# Substitutions in a minibinder against a DUF6314 protein

The target was a DUF6314 domain-containing protein from the Terrabacteria group.

Target sequence: MLLPTDLLGEWELRRTVDDRLAGQRGTVTGTTTLTSTGPDEVRWDEAGTMHFGGRATPVSRTLFVRRAPDDRWTVHFADGRVFHDWAWGERVDHPCTPDHYAGVLDGDAGHWTVRWEAHGPAKDYVLVSDLRRRSHAAD

Starting binder: DEVKELVKMAIIILLLDRLPIPSSEGEILETEFYLPIDGRRRKFRVRFYRKDGKVYYTIEEEK

Here is the predicted structure of the unmutated complex.
Amino acid sequence: MLLPTDLLGEWELRRTVDDRLAGQRGTVTGTTTLTSTGPDEVRWDEAGTMHFGGRATPVSRTLFVRRAPDDRWTVHFADGRVFHDWAWGERVDHPCTPDHYAGVLDGDAGHWTVRWEAHGPAKDYVLVSDLRRRSHAAD
Amino acid sequence: DEVKELVKMAIIILLLDRLPIPSSEGEILETEFYLPIDGRRRKFRVRFYRKDGKVYYTIEEEK
């Protein structure tokens, strides 16, 4: 079980989206950074380049992972709304009728992934983020 | 058009299509974001609304 505090630092980000309904694919490459902002909060920054439609477009996102008094962690959007629970290696289901989102965070302190599947009447996509720790050490 | 498709993919890639989820019919939730397109930073307004129990969004570019 990895906690957000086990993942502090900079990560090489590669993300793919397979939009099965539209038959389209997009990718992001860049940097993900997890930074402690207090004993109960980790900021999760992403800055990268989206590759889609023959274009390279800068994109960014900030999430916050917050610890509740019962020691559970939850992921929040920057506006404060809950995104999902931090539940390492466990499927997190997020029904937003008529849509359904399912996510999994898994891996280790050097390499982890986030997979999201979205299904609904007007969406059917898989989103996979691959994160590899940026090694500072020259070997 | 091509710009609209680019914005839709950016929304998916950032999982923003979940972010503002209206709780009831008649509620409109709104967010803004910027994309640099063709050397210009262009602003888009995305509105989320509920109709017949389903969540939709519209995308409008702001001048």

Every structure and effect described here was computed, not measured.

## The first helix and the loop after it

Step 1 applied L15F+L16Y+K54I to the starting binder, the first template. Leu15, ending the helix, had rested on target Phe83, Trp116 and Leu127, Leu16 had lacked a stable partner, and Lys54 had lain against target Pro98. The variant's predicted engagement with the target intensified, and it became the template.

Tyr16 took over Leu15's hydrophobic patch and hydrogen-bonded to target Arg61, while Phe15 met target Arg61, Leu63 and Phe77. Ile54 only grazed the proline. Two aromatic rings probably covered this surface better than one leucine, although no substitution was tested alone.

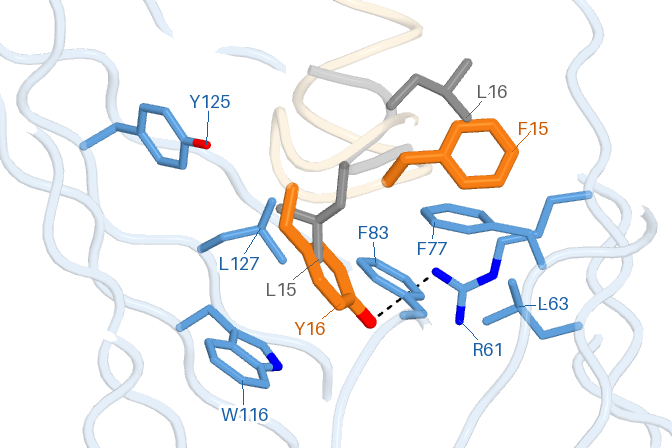
L15F+L16Y near target Arg61, Phe77, Phe83 and Trp116, with old side chains gray, new ones orange and target residues blue. In every panel, a dashed line is a polar contact in that particular model; only those that persist from model to model count as bonds in the text.

Step 2 made L6F in the helix, where Leu6 had touched target Arg55. With L6F included, the binder was expected to underperform the template. The ring reached target Met50, Phe52 and Arg55 through Thr57, but the pose shifted and binder Ile13 lost its backbone hydrogen bond to target Arg15. The added bulk may have displaced the helix.

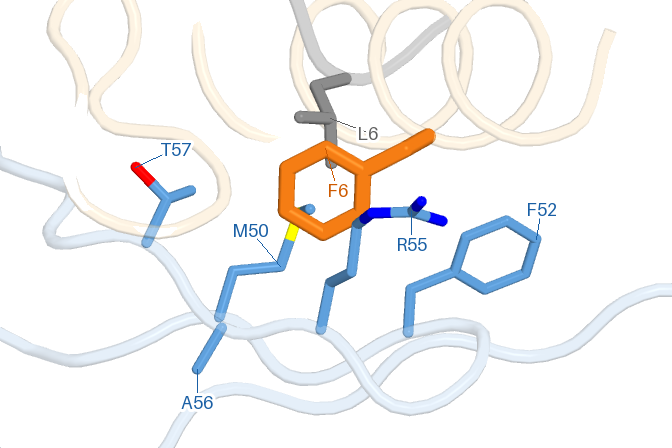
L6F beside target Met50, Phe52 and Arg55.

Step 3 combined E2Q+A10E+L19F. Glu2 had formed a salt bridge with target Arg55, Ala10 had faced target Met50, and Leu19 had contacted target Phe77. The prediction marked this as probably a far worse binder. No reliable pose emerged, so a penalty for placing charge against methionine was only one possible explanation.

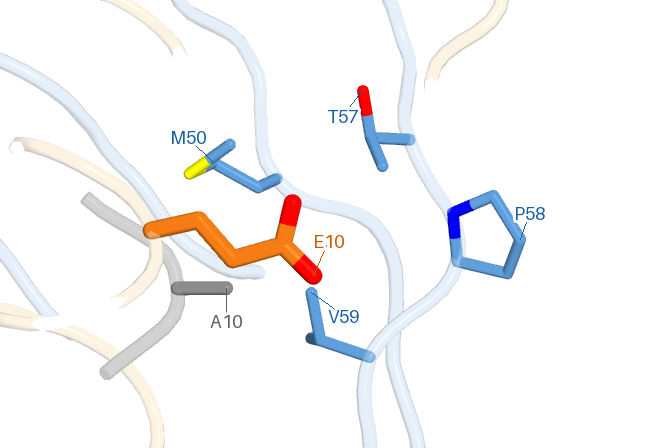
A10E near target Met50, Thr57 and Val59.

Step 4 made P20S in the loop, where Pro20 had leaned on target Arg81. Modelled engagement intensified greatly, and this variant became the template. Ser20 hardly reached that arginine, but neighbouring Leu19 gained a backbone hydrogen bond to it. Removing the rigid proline ring plausibly let the loop settle into a better bonding geometry.

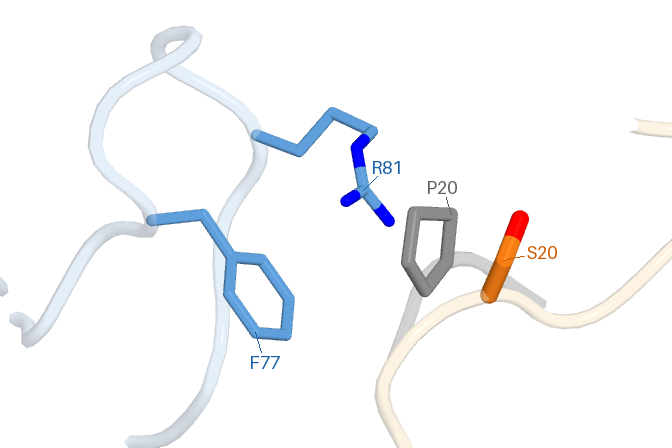
P20S with target Phe77 and Arg81.

Step 5 tried K8R+I13L+E27D. Lys8 and Glu27 had lacked lasting contacts, whereas Ile13 in the helix had nestled among target Arg15, Val17, Gly26 through Val28, and Met50. With these substitutions, the binder was predicted to fall far below the template. Leu13 kept the same partners and Arg8 formed a salt bridge with target Asp19, but binder Asp17 lost its backbone hydrogen bond to target Tyr101. The contacts did not readily explain so large a drop.

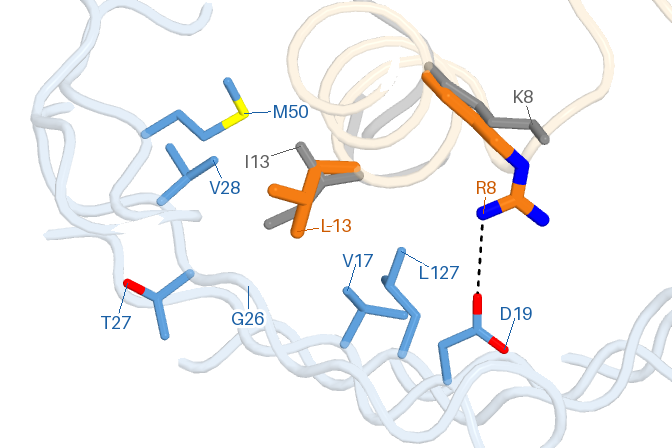
K8R+I13L near target Val17, Asp19, Val28 and Met50.

Step 6 introduced I21A, where the loop's Ile21 had covered target Cys96. The computed verdict was a much poorer binder. Alanine scarcely reached the cysteine, suggesting that a larger hydrophobic side chain helped anchor the loop.

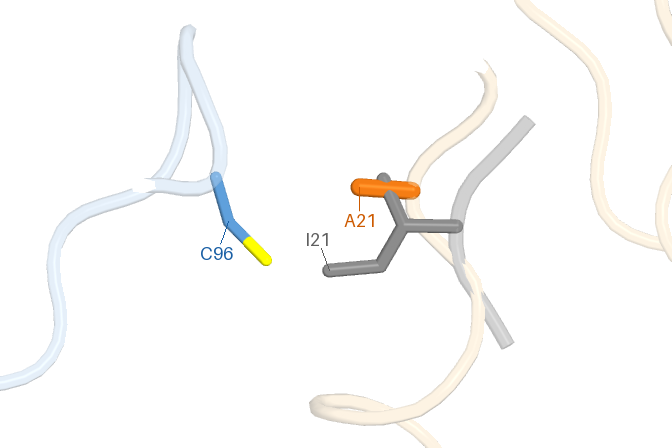
I21A beside target Cys96.

Step 7 repeated L6F on the Ser20 template, again replacing a leucine against target Arg55. Predicted engagement faded sharply. The ring found the same partners as before, while binder Leu14 and Phe15 lost their packing against target Arg61. In both backgrounds, bulk here apparently cost contacts farther along the helix.

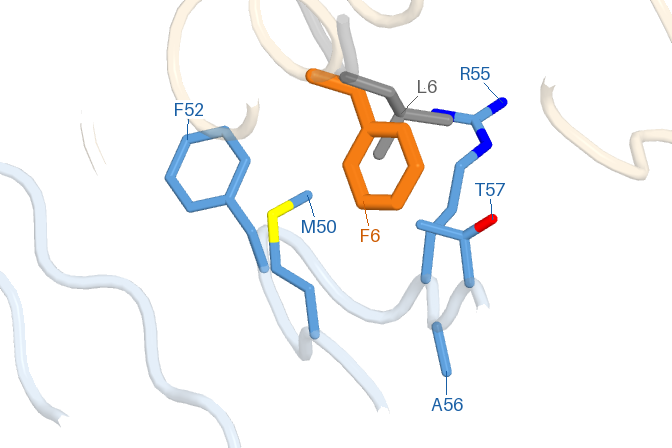
L6F with target Met50, Phe52, Arg55 and Thr57.

Step 8 joined I13L+L19A+L29I. Ile13 had occupied the site around target Val28, Leu19 had made its backbone bond to target Arg81, and Leu29 had lacked a regular partner. Carrying this set, the binder was expected to trail the template. Leu13 and Ala19 preserved those contacts, and Ile29 brushed the arginine. However, binder Phe15 and Tyr16 both lost interactions with target Arg61, which may have contributed.

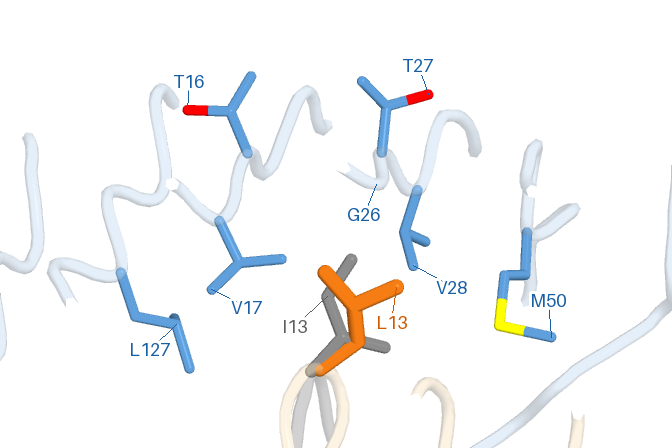
I13L among target Val17, Gly26, Val28 and Met50.

Step 9 isolated L19A, at the loop residue bonded to target Arg81. It was computed to be, most likely, a far weaker binder. Ala19 retained the backbone bond and touched target Phe77, while binder Phe15 left both that ring and target Arg61. Leucine may therefore have helped position its neighbours.

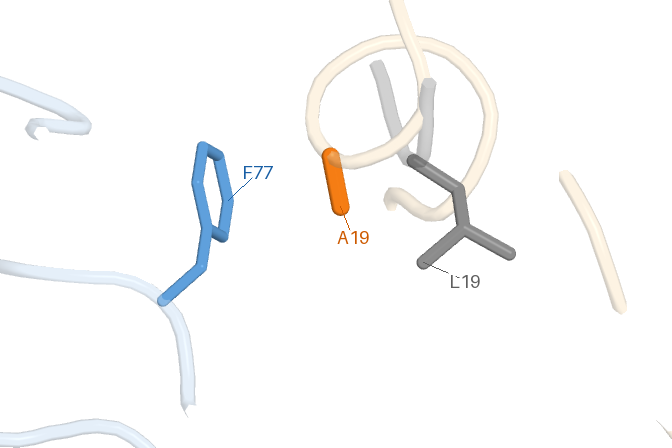
L19A beside target Phe77.

## The hydrophobic centre and its polar rim

Step 10 made I13L+L14T+D17G. Ile13 had sat by target Val28, and Leu14 had spanned target Val59 through Arg61. Asp17 had contacted target Tyr101 and Tyr125 and paired with target Lys123. In the model, engagement fell steeply. Leu13 held its site, but Thr14 packed only against the valine, and Gly17 made just a backbone bond to target His94. Losing both hydrophobic surface and a salt bridge probably mattered.

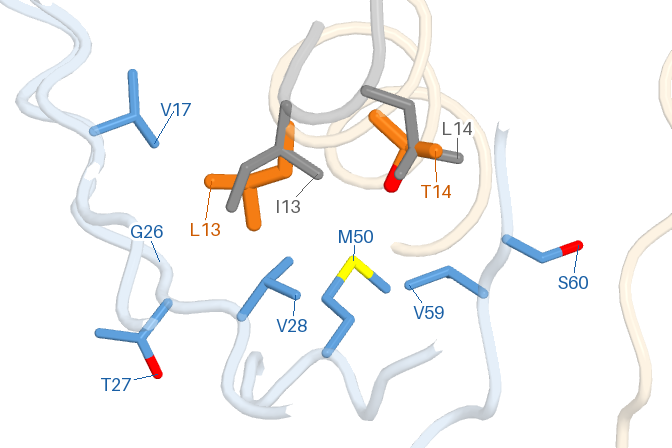
I13L+L14T near target Val28, Met50, Val59 and Ser60.

Step 11 tested M9Y+I13F+Y16M. Met9 and Ile13 had shared target Val17, Gly26 and Met50, while Tyr16 had covered the patch around target Trp116. With all three changed, the binder was predicted to lag far behind the template. Its placement was too uncertain to assign contacts, though two new rings might have crowded the helix face.

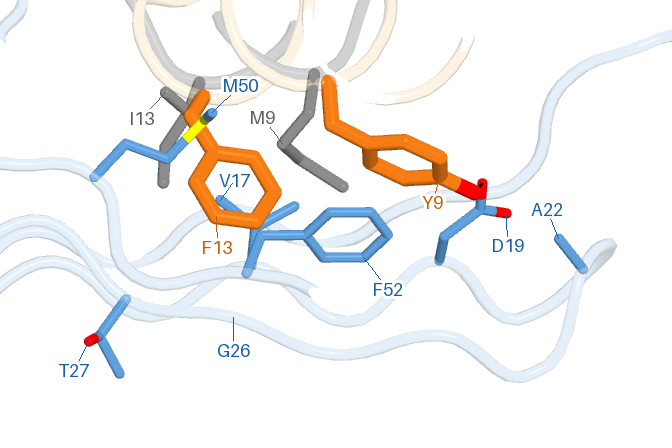
M9Y+I13F near target Val17, Gly26, Met50 and Phe52.

Step 12 placed L19W at the backbone link to target Arg81. The prediction pointed to a much worse binder. Trp19 lay against target Phe77 and Arg81 without that hydrogen bond, and binder Tyr16 lost its bond to target Arg61 and its contact with target Phe83. Since alanine had also fared poorly, this position seemed to prefer leucine's intermediate size.

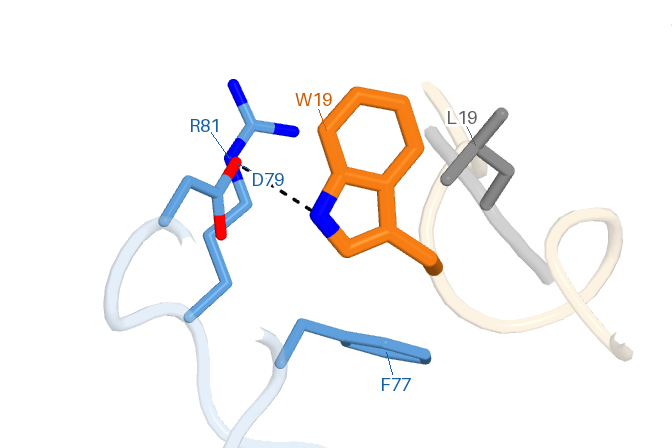
L19W with target Phe77, Asp79 and Arg81.

Step 13 introduced L14E+F15H+R18P. Leu14 and Phe15 had both pressed against target Arg61, and Arg18 had contacted target Tyr101 and hydrogen-bonded to the backbone of target Phe83. Computed engagement weakened greatly. His15 still met the arginine, but Glu14 kept only target Val59 and Pro18 had no stable partner. Greater polarity and a constrained loop may have unseated the helix, as even binder Glu2 lost its distant salt bridge.

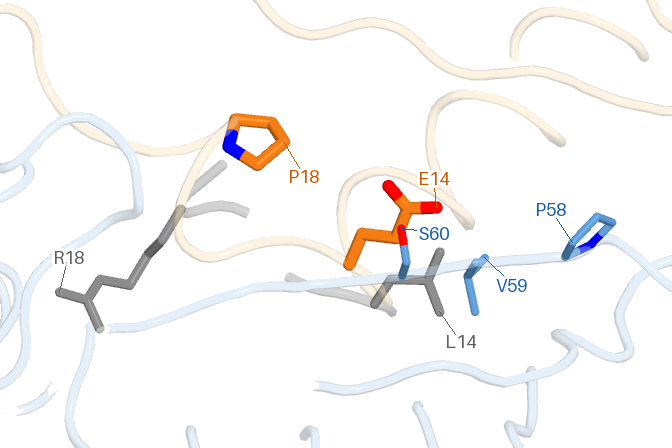
L14E+R18P near target Pro58, Val59 and Ser60, with the old binder overlaid on the new pose.

Step 14 combined E2H+Y16W+R18V. Glu2 had paired with target Arg55, while Tyr16 and Arg18 had shared target Phe83. With this combination, predicted binding fell well short of the template's. Val18 found target Phe77, Phe83, His94 and Tyr101, but neither His2 nor Trp16 held a consistent contact. The valine's packing presumably could not offset a lost salt bridge and the loss of tyrosine's interactions.

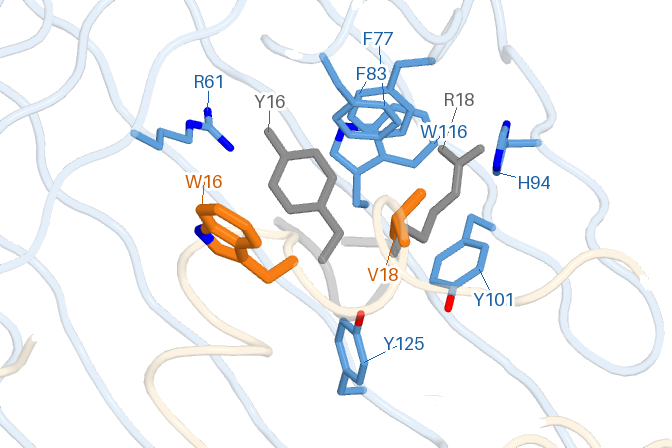
Y16W+R18V near target Phe77, Phe83, Tyr101 and Trp116.

## The binder's strands and the helix face

Step 15 made R45K on the second strand, where Arg45 had no persistent contact with the target. It was predicted to be a roughly neutral change, and the template was retained. Lys45 likewise found no partner, and keeping the positive charge probably disturbed little.

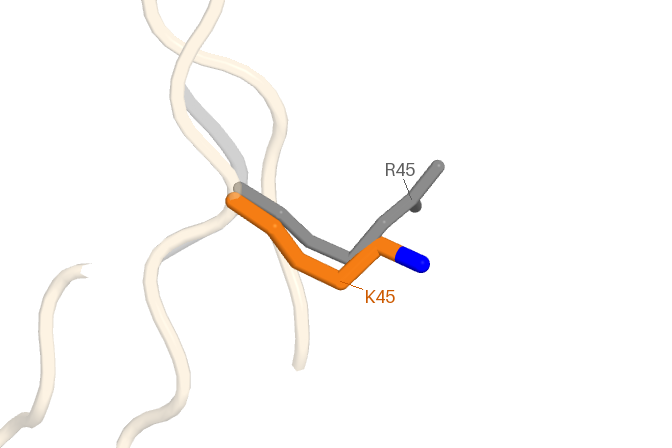
R45K, with no target residue near enough to draw.

Step 16 tried E5Y+A10V+D38Y. Glu5 had skimmed target Gln24 and Phe52, Ala10 had faced target Met50, and Asp38 had formed a salt bridge with target Arg55. Expected engagement faded markedly. Tyr5 remained peripheral, Val10 still met the methionine, and Tyr38 hydrogen-bonded to the arginine. The lost charge pair or crowding beneath the helix could have been responsible.

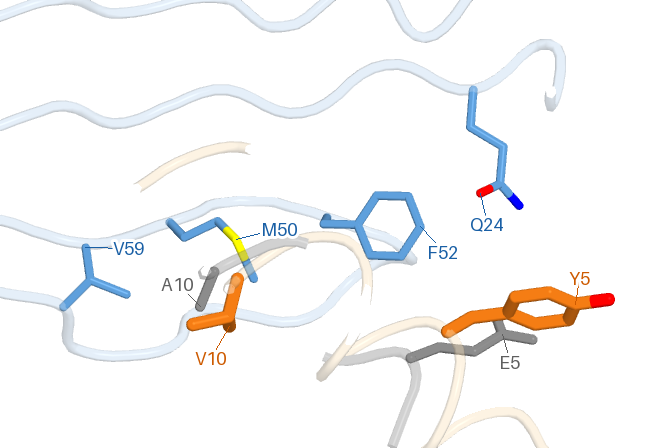
E5Y+A10V near target Gln24, Met50 and Phe52.

Step 17 applied F15Y+Y16D+L19I. Phe15 had touched target Arg61 and Phe77, Tyr16 had covered target Phe83, Trp116 and Leu127, and Leu19 had bonded to target Arg81. With these included, the binder was expected to underperform the template by a wide margin. Tyr15 took over Tyr16's patch, Asp16 met target Tyr125, and binder positions 17, 18 and 19 all lost hydrogen bonds. A single ring may have been insufficient to keep the loop aligned.

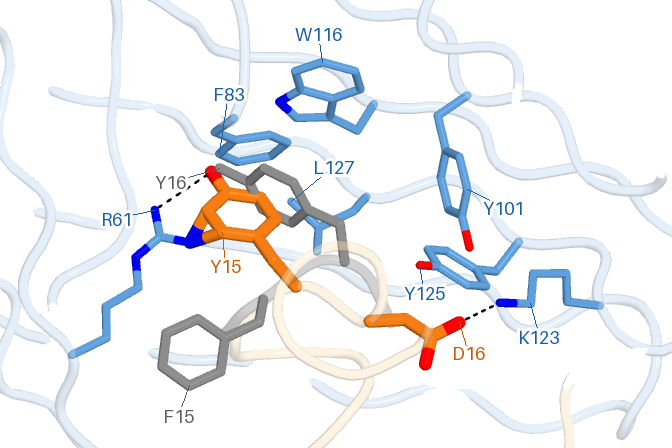
F15Y+Y16D among target Arg61, Phe83, Trp116 and Tyr125.

Step 18 made V55A on the third strand, where Val55 had lacked a regular target partner. The computation indicated a far worse binder. Ala55 had no partner either, so the contacts offered no explanation; valine may have supported the binder's own fold.

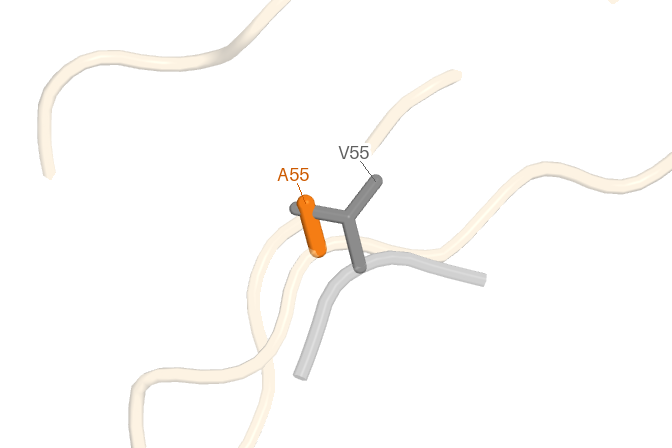
V55A, with no target residue within drawing range.

Step 19 introduced L14N, where Leu14 had lain across target Val59, Ser60 and Arg61. Predicted engagement dropped substantially. Asn14 only grazed that stretch, and binder Ile13 lost packing against target Arg15, Gly26 and Thr27. Together with the threonine and glutamate combinations, this suggested that position 14 needed a hydrophobic side chain.

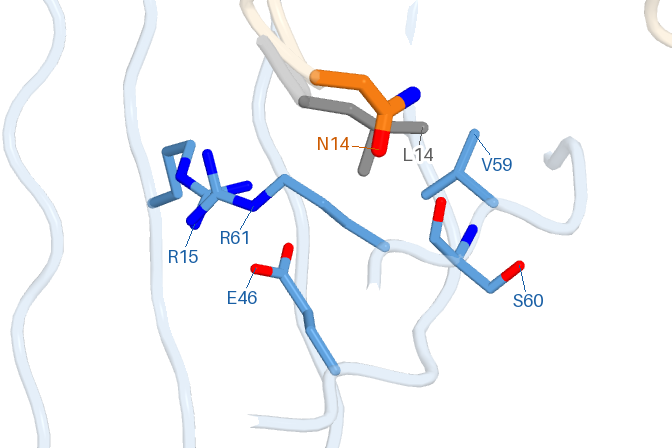
L14N beside target Val59, Ser60 and Arg61.

## The whole interface

The best design was the template from step 4, carrying L15F+L16Y+P20S+K54I. It was predicted to bind far better than the start, with a confidently modelled interface.

Final binder: DEVKELVKMAIIILFYDRLSIPSSEGEILETEFYLPIDGRRRKFRVRFYRKDGIVYYTIEEEK

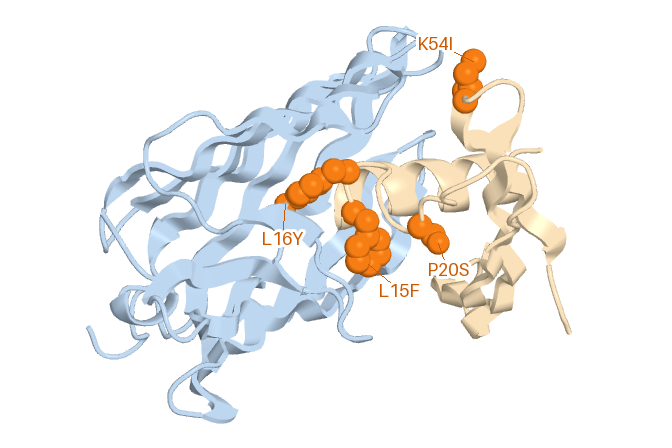
The final complex, with the target pale blue, the binder pale orange and the substituted side chains as orange spheres.

The predictions favored a nonaromatic, hydrophobic helix face, with binder Met9, Ala10, Ile12, Ile13 and Leu14 spread over target Val17, Met50 and Val59. Beyond it, they favored the binder's aromatic pair, Phe15 against target Arg61 and Phe77, and Tyr16 over target Phe83, Trp116 and Leu127. At the rim, the preferred binder kept acidic Glu2 and Asp38 beside target Arg55, Asp17 beside target Lys123, and Arg18 bonded to target Phe83. Its loop did best with leucine at 19, serine rather than proline at 20, and isoleucine at 21.

Single substitutions argued against phenylalanine at binder position 6, polar asparagine at 14, a much smaller or larger residue at 19, and trimming Ile21 or Val55 to alanine. Extra local contacts generally brought no predicted benefit when they came at the expense of the helix's seating or the loop's hydrogen bonds.